The starting design is a 115-residue nanobody against a GRAM domain-containing protein from Mycobacteriales. All structures and binding outcomes here come from computed models of the complex, and none is measured.

Target sequence: MNDDDAPQQTWRARRPVGRGLAAGELQLTRTHVVFEPKGLAARVDGLRFSVAVKHLVAAGTVPGSGGWFARKIDRLCLTLGDGSQWEFVVDDLPGAVEAIQGRLAQPGR

Starting nanobody: QLQLVESGGGLVQAGGSMRLSCAASRNDGIYYYGWHRQAPGKQRELVAKIVNGDTDYADSVKGRFTISRDNTKNTVYLQMNSLKVEDTAVYYCAASLFDNNGAYWGQGTQVTVSS

Numbering runs sequentially along each chain, without an antibody scheme, and residues belong to the binder unless marked as the target's. Y31 in CDR1 and S96 in CDR3 hydrogen-bond to a target strand, at the backbone of A59 and V57 respectively. Y32 and A103 rest against target V57, N101 against target T61 and C77, and framework W105 against target G81. V51 in CDR2 meets the target helix at L104 and A105.

Each mutant is built on the baseline, the best design so far, and only a predicted improvement is carried forward.

## Mutant 1

D54->I/D56->N removes two negative charges from CDR2, where D54 grazes target A105 and D56 has no stable contact. We'd expect stronger binding than the start's, so this becomes the baseline. I54 packs against target A105 and N56 against target P107. Neutral side chains may suit these nonpolar partners in this pose.

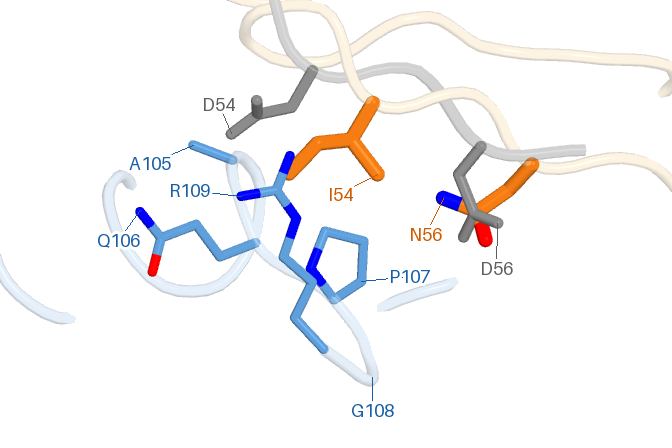
D54->I/D56->N near target A105 to R109, with old side chains gray, new ones orange and target residues blue. Throughout, dashed lines are the polar contacts of just the one model drawn; only those that persist from model to model count as bonds in the text.

## Mutant 2

Y31->L/N52->P replaces a tyrosine that bonds to target A59 and lies against target Q101 and L104, plus a CDR2 residue brushing target A105. Per the model, recognition is probably severely impaired. No reliable pose emerges. Leucine lacks the tyrosine's hydroxyl, and proline may distort CDR2.

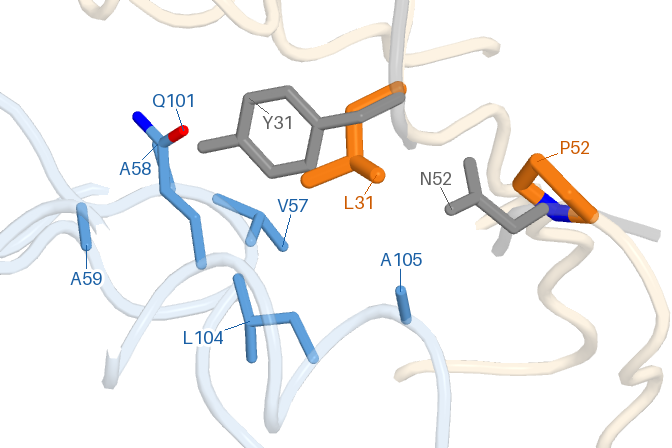
Y31->L/N52->P laid onto the baseline pose, near target A59, Q101, L104 and A105.

## Mutant 3

K49->A/V51->Y alters CDR2, where K49 skims target V53 and K54, and V51 sits on target L104 and A105. The predicted outcome is a large loss of binding. The binder has no clear placement, perhaps because tyrosine crowds the helix.

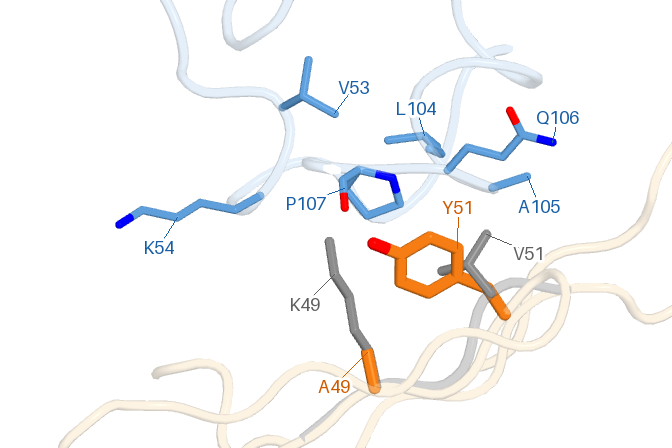
K49->A/V51->Y on the baseline pose, near target V53, K54, L104 and A105.

## Mutant 4

N52->T/S96->R changes a light contact with target A105 and the serine that bonds to target V57 and touches target A58. This binder is predicted to bind far more weakly. Its pose is uncertain, and arginine may be too long to fit against the strand.

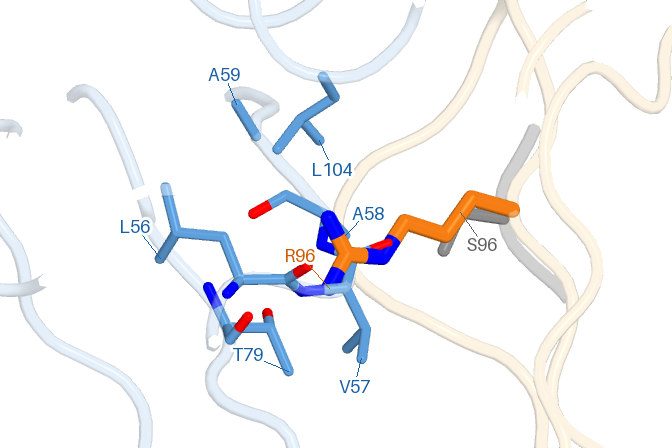
S96->R on the baseline pose, near target V57, A58 and A59.

## Mutant 5

S96->W/F98->E replaces the same serine and CDR3's F98, whose backbone bonds to target Q101. Computed affinity falls sharply. No dependable pose remains, which could reflect tryptophan's bulk or the new charge near the helix.

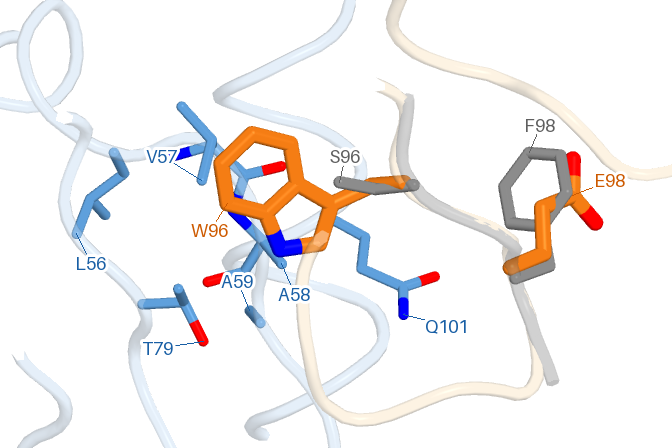
S96->W/F98->E on the baseline pose, near target V57, A58 and Q101.

## Mutant 6

V51->A/N101->D trims the valine on target L104 and A105 and puts a charge where N101 meets target T61 and C77. We'd expect much weaker binding than the baseline's. The complex is poorly defined. Lost nonpolar packing or a partly buried carboxylate could be responsible.

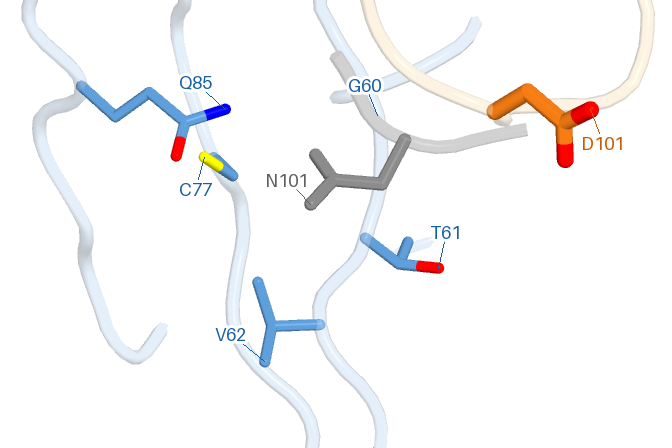
N101->D on the baseline pose, near target T61, C77 and Q85.

## Mutant 7

I54->D returns the residue lying against target A105 to aspartate, keeping N56. Per the model, this probably damages recognition badly. No trustworthy pose is found. The single mutation shows that isoleucine matters in this background, plausibly through nonpolar contact with the target alanine.

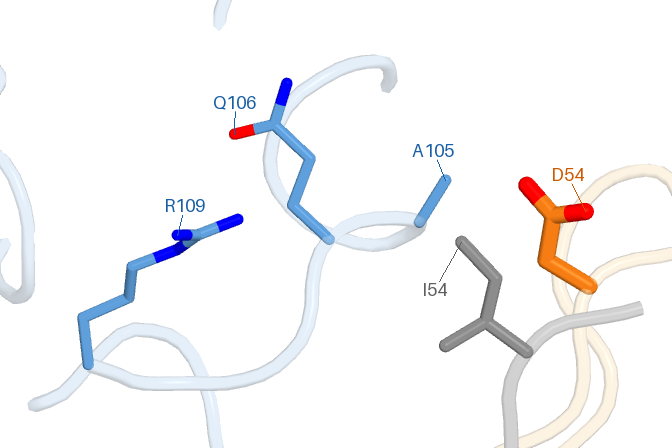
I54->D near target A105, Q106 and R109.

## Mutant 8

G102->T/A103->N enlarges two CDR3 residues: G102 grazes target A58, T79 and Q85, and A103 rests on target V57. The modelled outcome is a loss of binding. The binder docks differently, with N103 touching target P63 and bonding to target D74, while T102 has no lasting contact. The baseline pose may need small residues here.

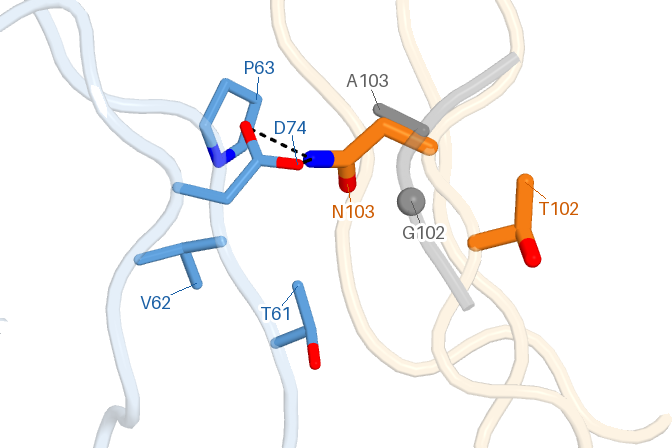
G102->T/A103->N near target P63 and D74, with the old binder laid onto the new pose.

## Mutant 9

S96->I/N101->Y adds bulk at the contacts with target V57 and A58 and with target T61 and C77. This binder is expected to bind far more weakly. It cannot be placed reliably. Isoleucine offers no hydroxyl to the strand, and either larger side chain might clash.

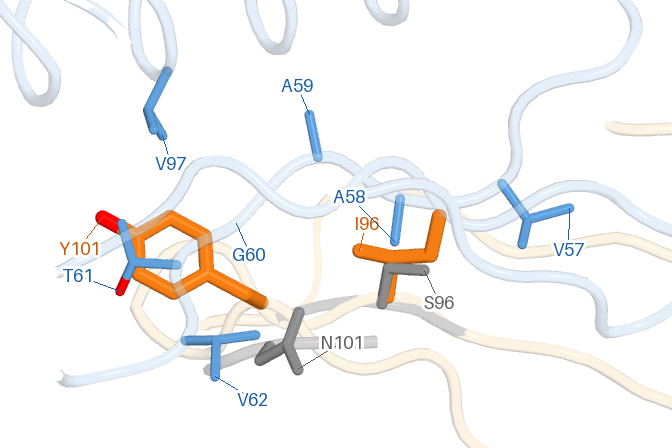
S96->I/N101->Y on the baseline pose, along target V57 to V62.

## Mutant 10

L97->G removes a CDR3 side chain at a position only brushing target Q101. Predicted affinity rises, and G97 joins the baseline.

G97 still makes little contact, but the pose shifts. Framework H36 now packs against target G81 and bonds to its backbone. Y31 gains target A105 while losing target A59 and Q101, and V51 leaves target L104. The benefit is probably indirect, with glycine's flexibility letting the binder reseat.

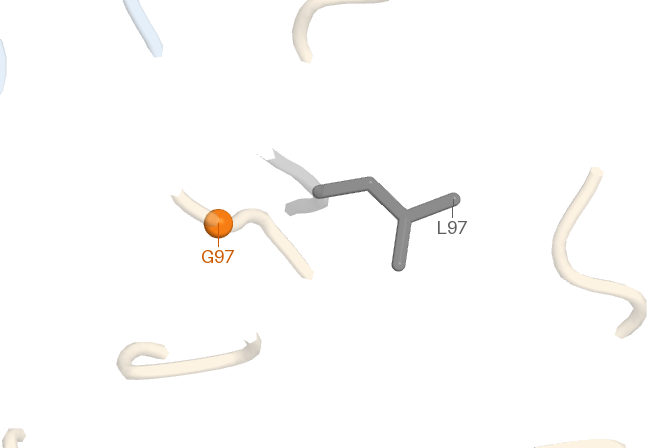
L97->G, with no target residue close enough to draw.

## Mutant 11

S96->L/N100->G changes the serine bonded to target V57 and CDR3's N100, which lies against target T61 and pairs with it backbone to backbone. We'd expect binding far weaker than the baseline's. No clear pose forms. Leucine lacks serine's hydroxyl, and another glycine may loosen CDR3 too much.

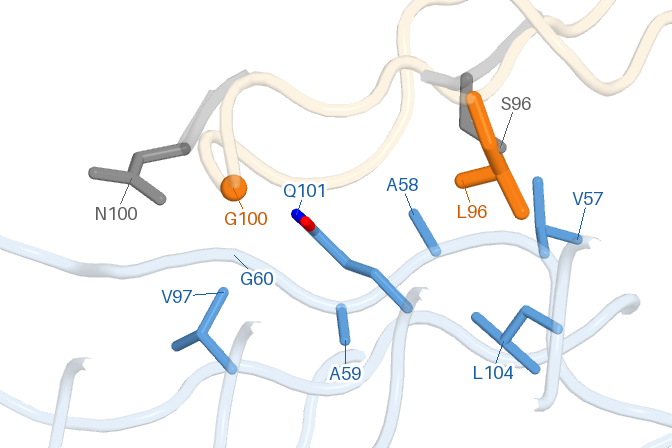
S96->L/N100->G on the baseline pose, near target V57 to G60 and Q101.

## Mutant 12

V51->N/A103->M alters the valine on target A105 and the alanine against target V57 and T79. Per the model, recognition probably suffers greatly. The docking is unresolved. Asparagine may be too polar for the helix contact, or methionine too large for the strands.

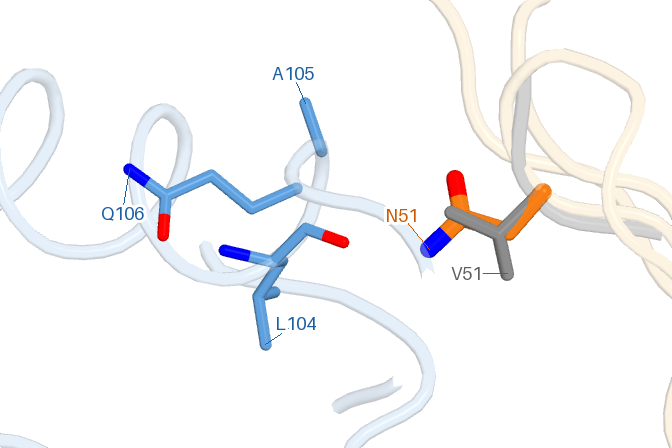
V51->N on the baseline pose, near target L104, A105 and Q106.

## Mutant 13

K49->E/I54->L replaces the lysine now bonded to the backbone of target K54 and the isoleucine now against target P107. The computed outcome is a large loss of binding. There is no convincing pose. Glutamate cannot donate a hydrogen bond to a backbone carbonyl as lysine can, though leucine's different shape may also count.

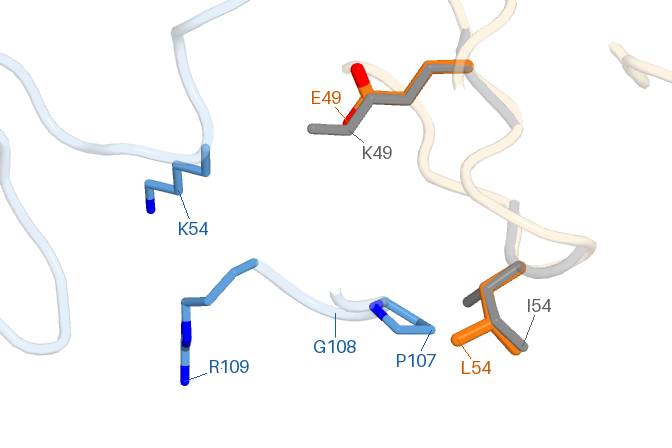
K49->E/I54->L on the baseline pose, near target K54 and P107 to R109.

## Mutant 14

S96->L/N100->L puts leucines at the positions bonded to target V57 and T61. This binder is predicted to bind much more weakly. Its placement is uncertain, and nonpolar side chains probably suit this exposed target backbone poorly.

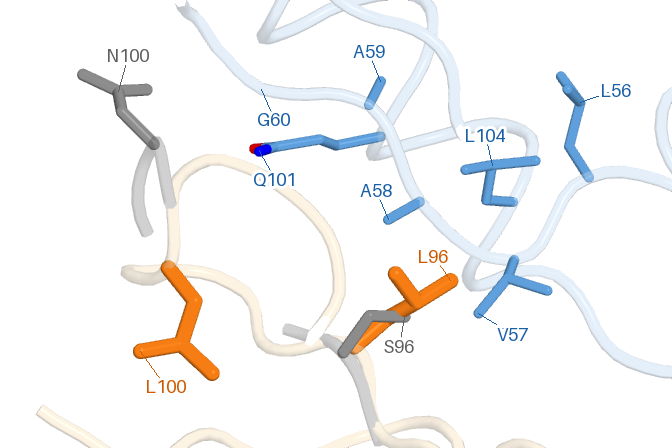
S96->L/N100->L on the baseline pose, near target L56 to G60 and Q101.

## Mutant 15

K49->E/S96->E puts acids at the positions bonded to the backbone of target K54 and V57. Modelled affinity drops steeply. No settled pose appears, perhaps because carboxylates pair badly with backbone carbonyls.

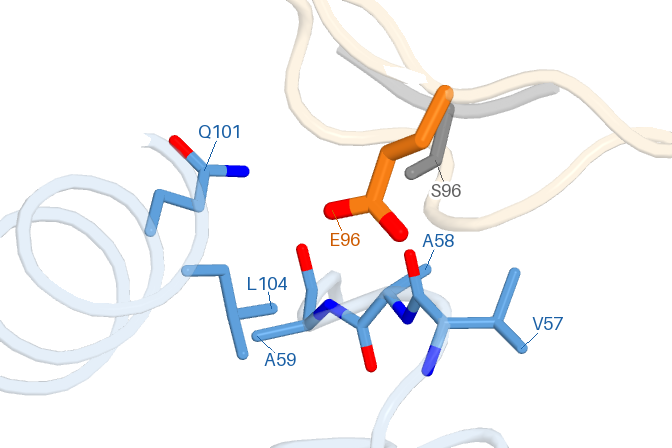
S96->E on the baseline pose, near target V57, A58 and A59.

## Mutant 16

N52->G/I54->D replaces the asparagine now bonded to the backbone of target A105 and the isoleucine on target P107. We'd expect stronger binding than the baseline's, and both mutations are carried forward.

G52 skims target A105 and P107, and D54 keeps the proline contact. Y31 regains target A59 and Q101. N100 bonds to target Q101 but stops packing against target T61, and D99 loses its backbone bond to target Q101.

The same I54->D was strongly disfavored in mutant 7, so context matters. Glycine at 52, or the shifted pose that came with G97, may let CDR2 accommodate aspartate.

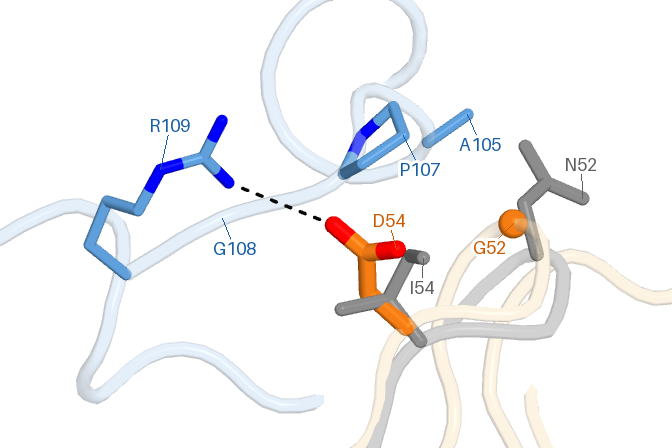
N52->G/I54->D near target A105 and P107 to R109.

## Mutant 17

D54->R reverses the charge beside target P107. Per the model, recognition is probably greatly impaired. R54 still packs against the proline, so the contacts don't explain the result. Its length, or repulsion from nearby target R109, might.

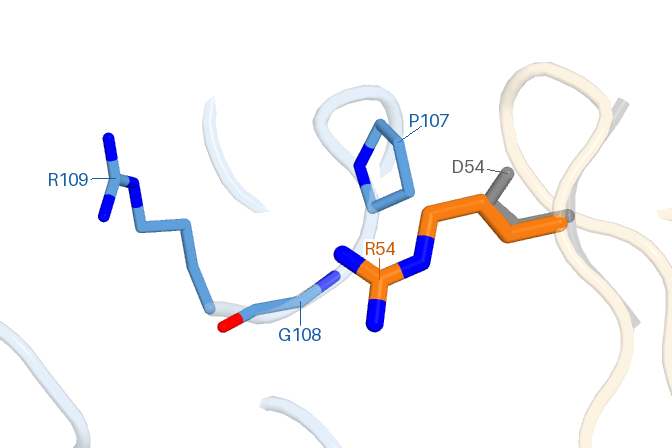
D54->R near target P107, G108 and R109.

## Mutant 18

G52->N/N100->S changes the glycine skimming target A105 and P107 and the asparagine bonded to target T61 and Q101. The predicted outcome is a loss of binding. N52 makes only the same light contacts, while S100 grazes target G60 and T61 and keeps neither hydrogen bond. Those lost bonds are a likely cause, though a stiffer CDR2 could contribute.

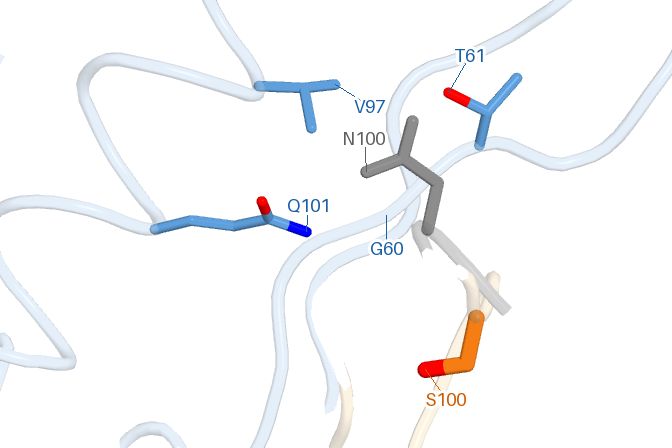
N100->S near target G60, T61, V97 and Q101.

## Mutant 19

D54->T/F98->L alters the aspartate on target P107 and the ring now resting on target Q101 and A105. This binder is expected to bind far more weakly. No reliable complex results. Leucine may cover the helix less well, but its effect cannot be separated from threonine's.

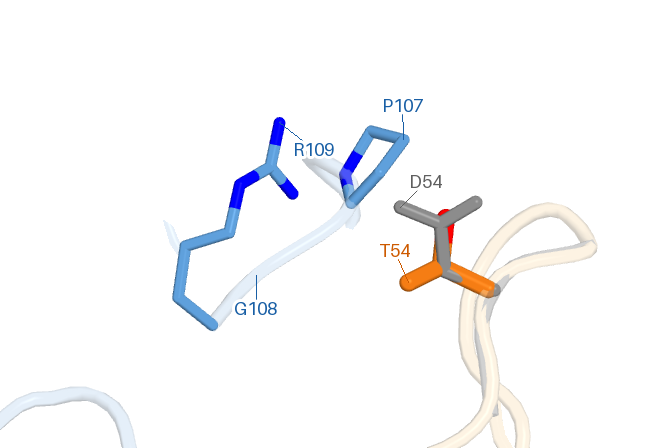
D54->T on the baseline pose, near target P107, G108 and R109.

## Best design and what the predictions favor

Mutant 16 is the best overall, differing from the start by N52->G/D56->N/L97->G. Its predicted binding is far better than the start's, and its interface is modelled with moderate confidence.

Final sequence: QLQLVESGGGLVQAGGSMRLSCAASRNDGIYYYGWHRQAPGKQRELVAKIVGGDTNYADSVKGRFTISRDNTKNTVYLQMNSLKVEDTAVYYCAASGFDNNGAYWGQGTQVTVSS

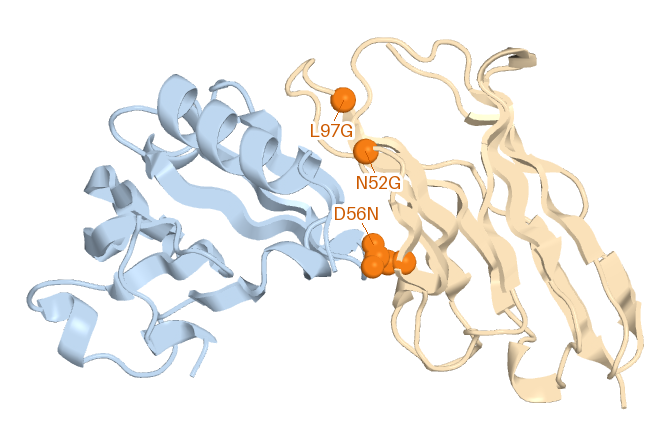
The whole final complex, with the target pale blue, the binder pale orange and side chains that differ from the start as orange spheres.

The predictions favor a binder that hydrogen-bonds to this target's exposed backbone: Y31 to target A59, S96 to target V57, N100 to target T61, K49 to target K54 and H36 to target G81. Around these bonds, they favor aromatic Y31 and F98 and compact V51 on the target helix, and small A103 against target T79. Y32 on target V57 and framework R44 on target D82 extend the contact.

Glycine is favored at 97, apparently for flexibility. The preference at 54 depends on context, with isoleucine favored in the earlier pose and aspartate alongside G52 and G97.

The predictions disfavor arginine at 54 and every mutant with a larger residue at 96. They also count against acids at 49, bulk at 102 and 103, and changes in size or polarity at 51. Apart from the arginine, these cautions rest on paired mutations, so each position's share is inferred.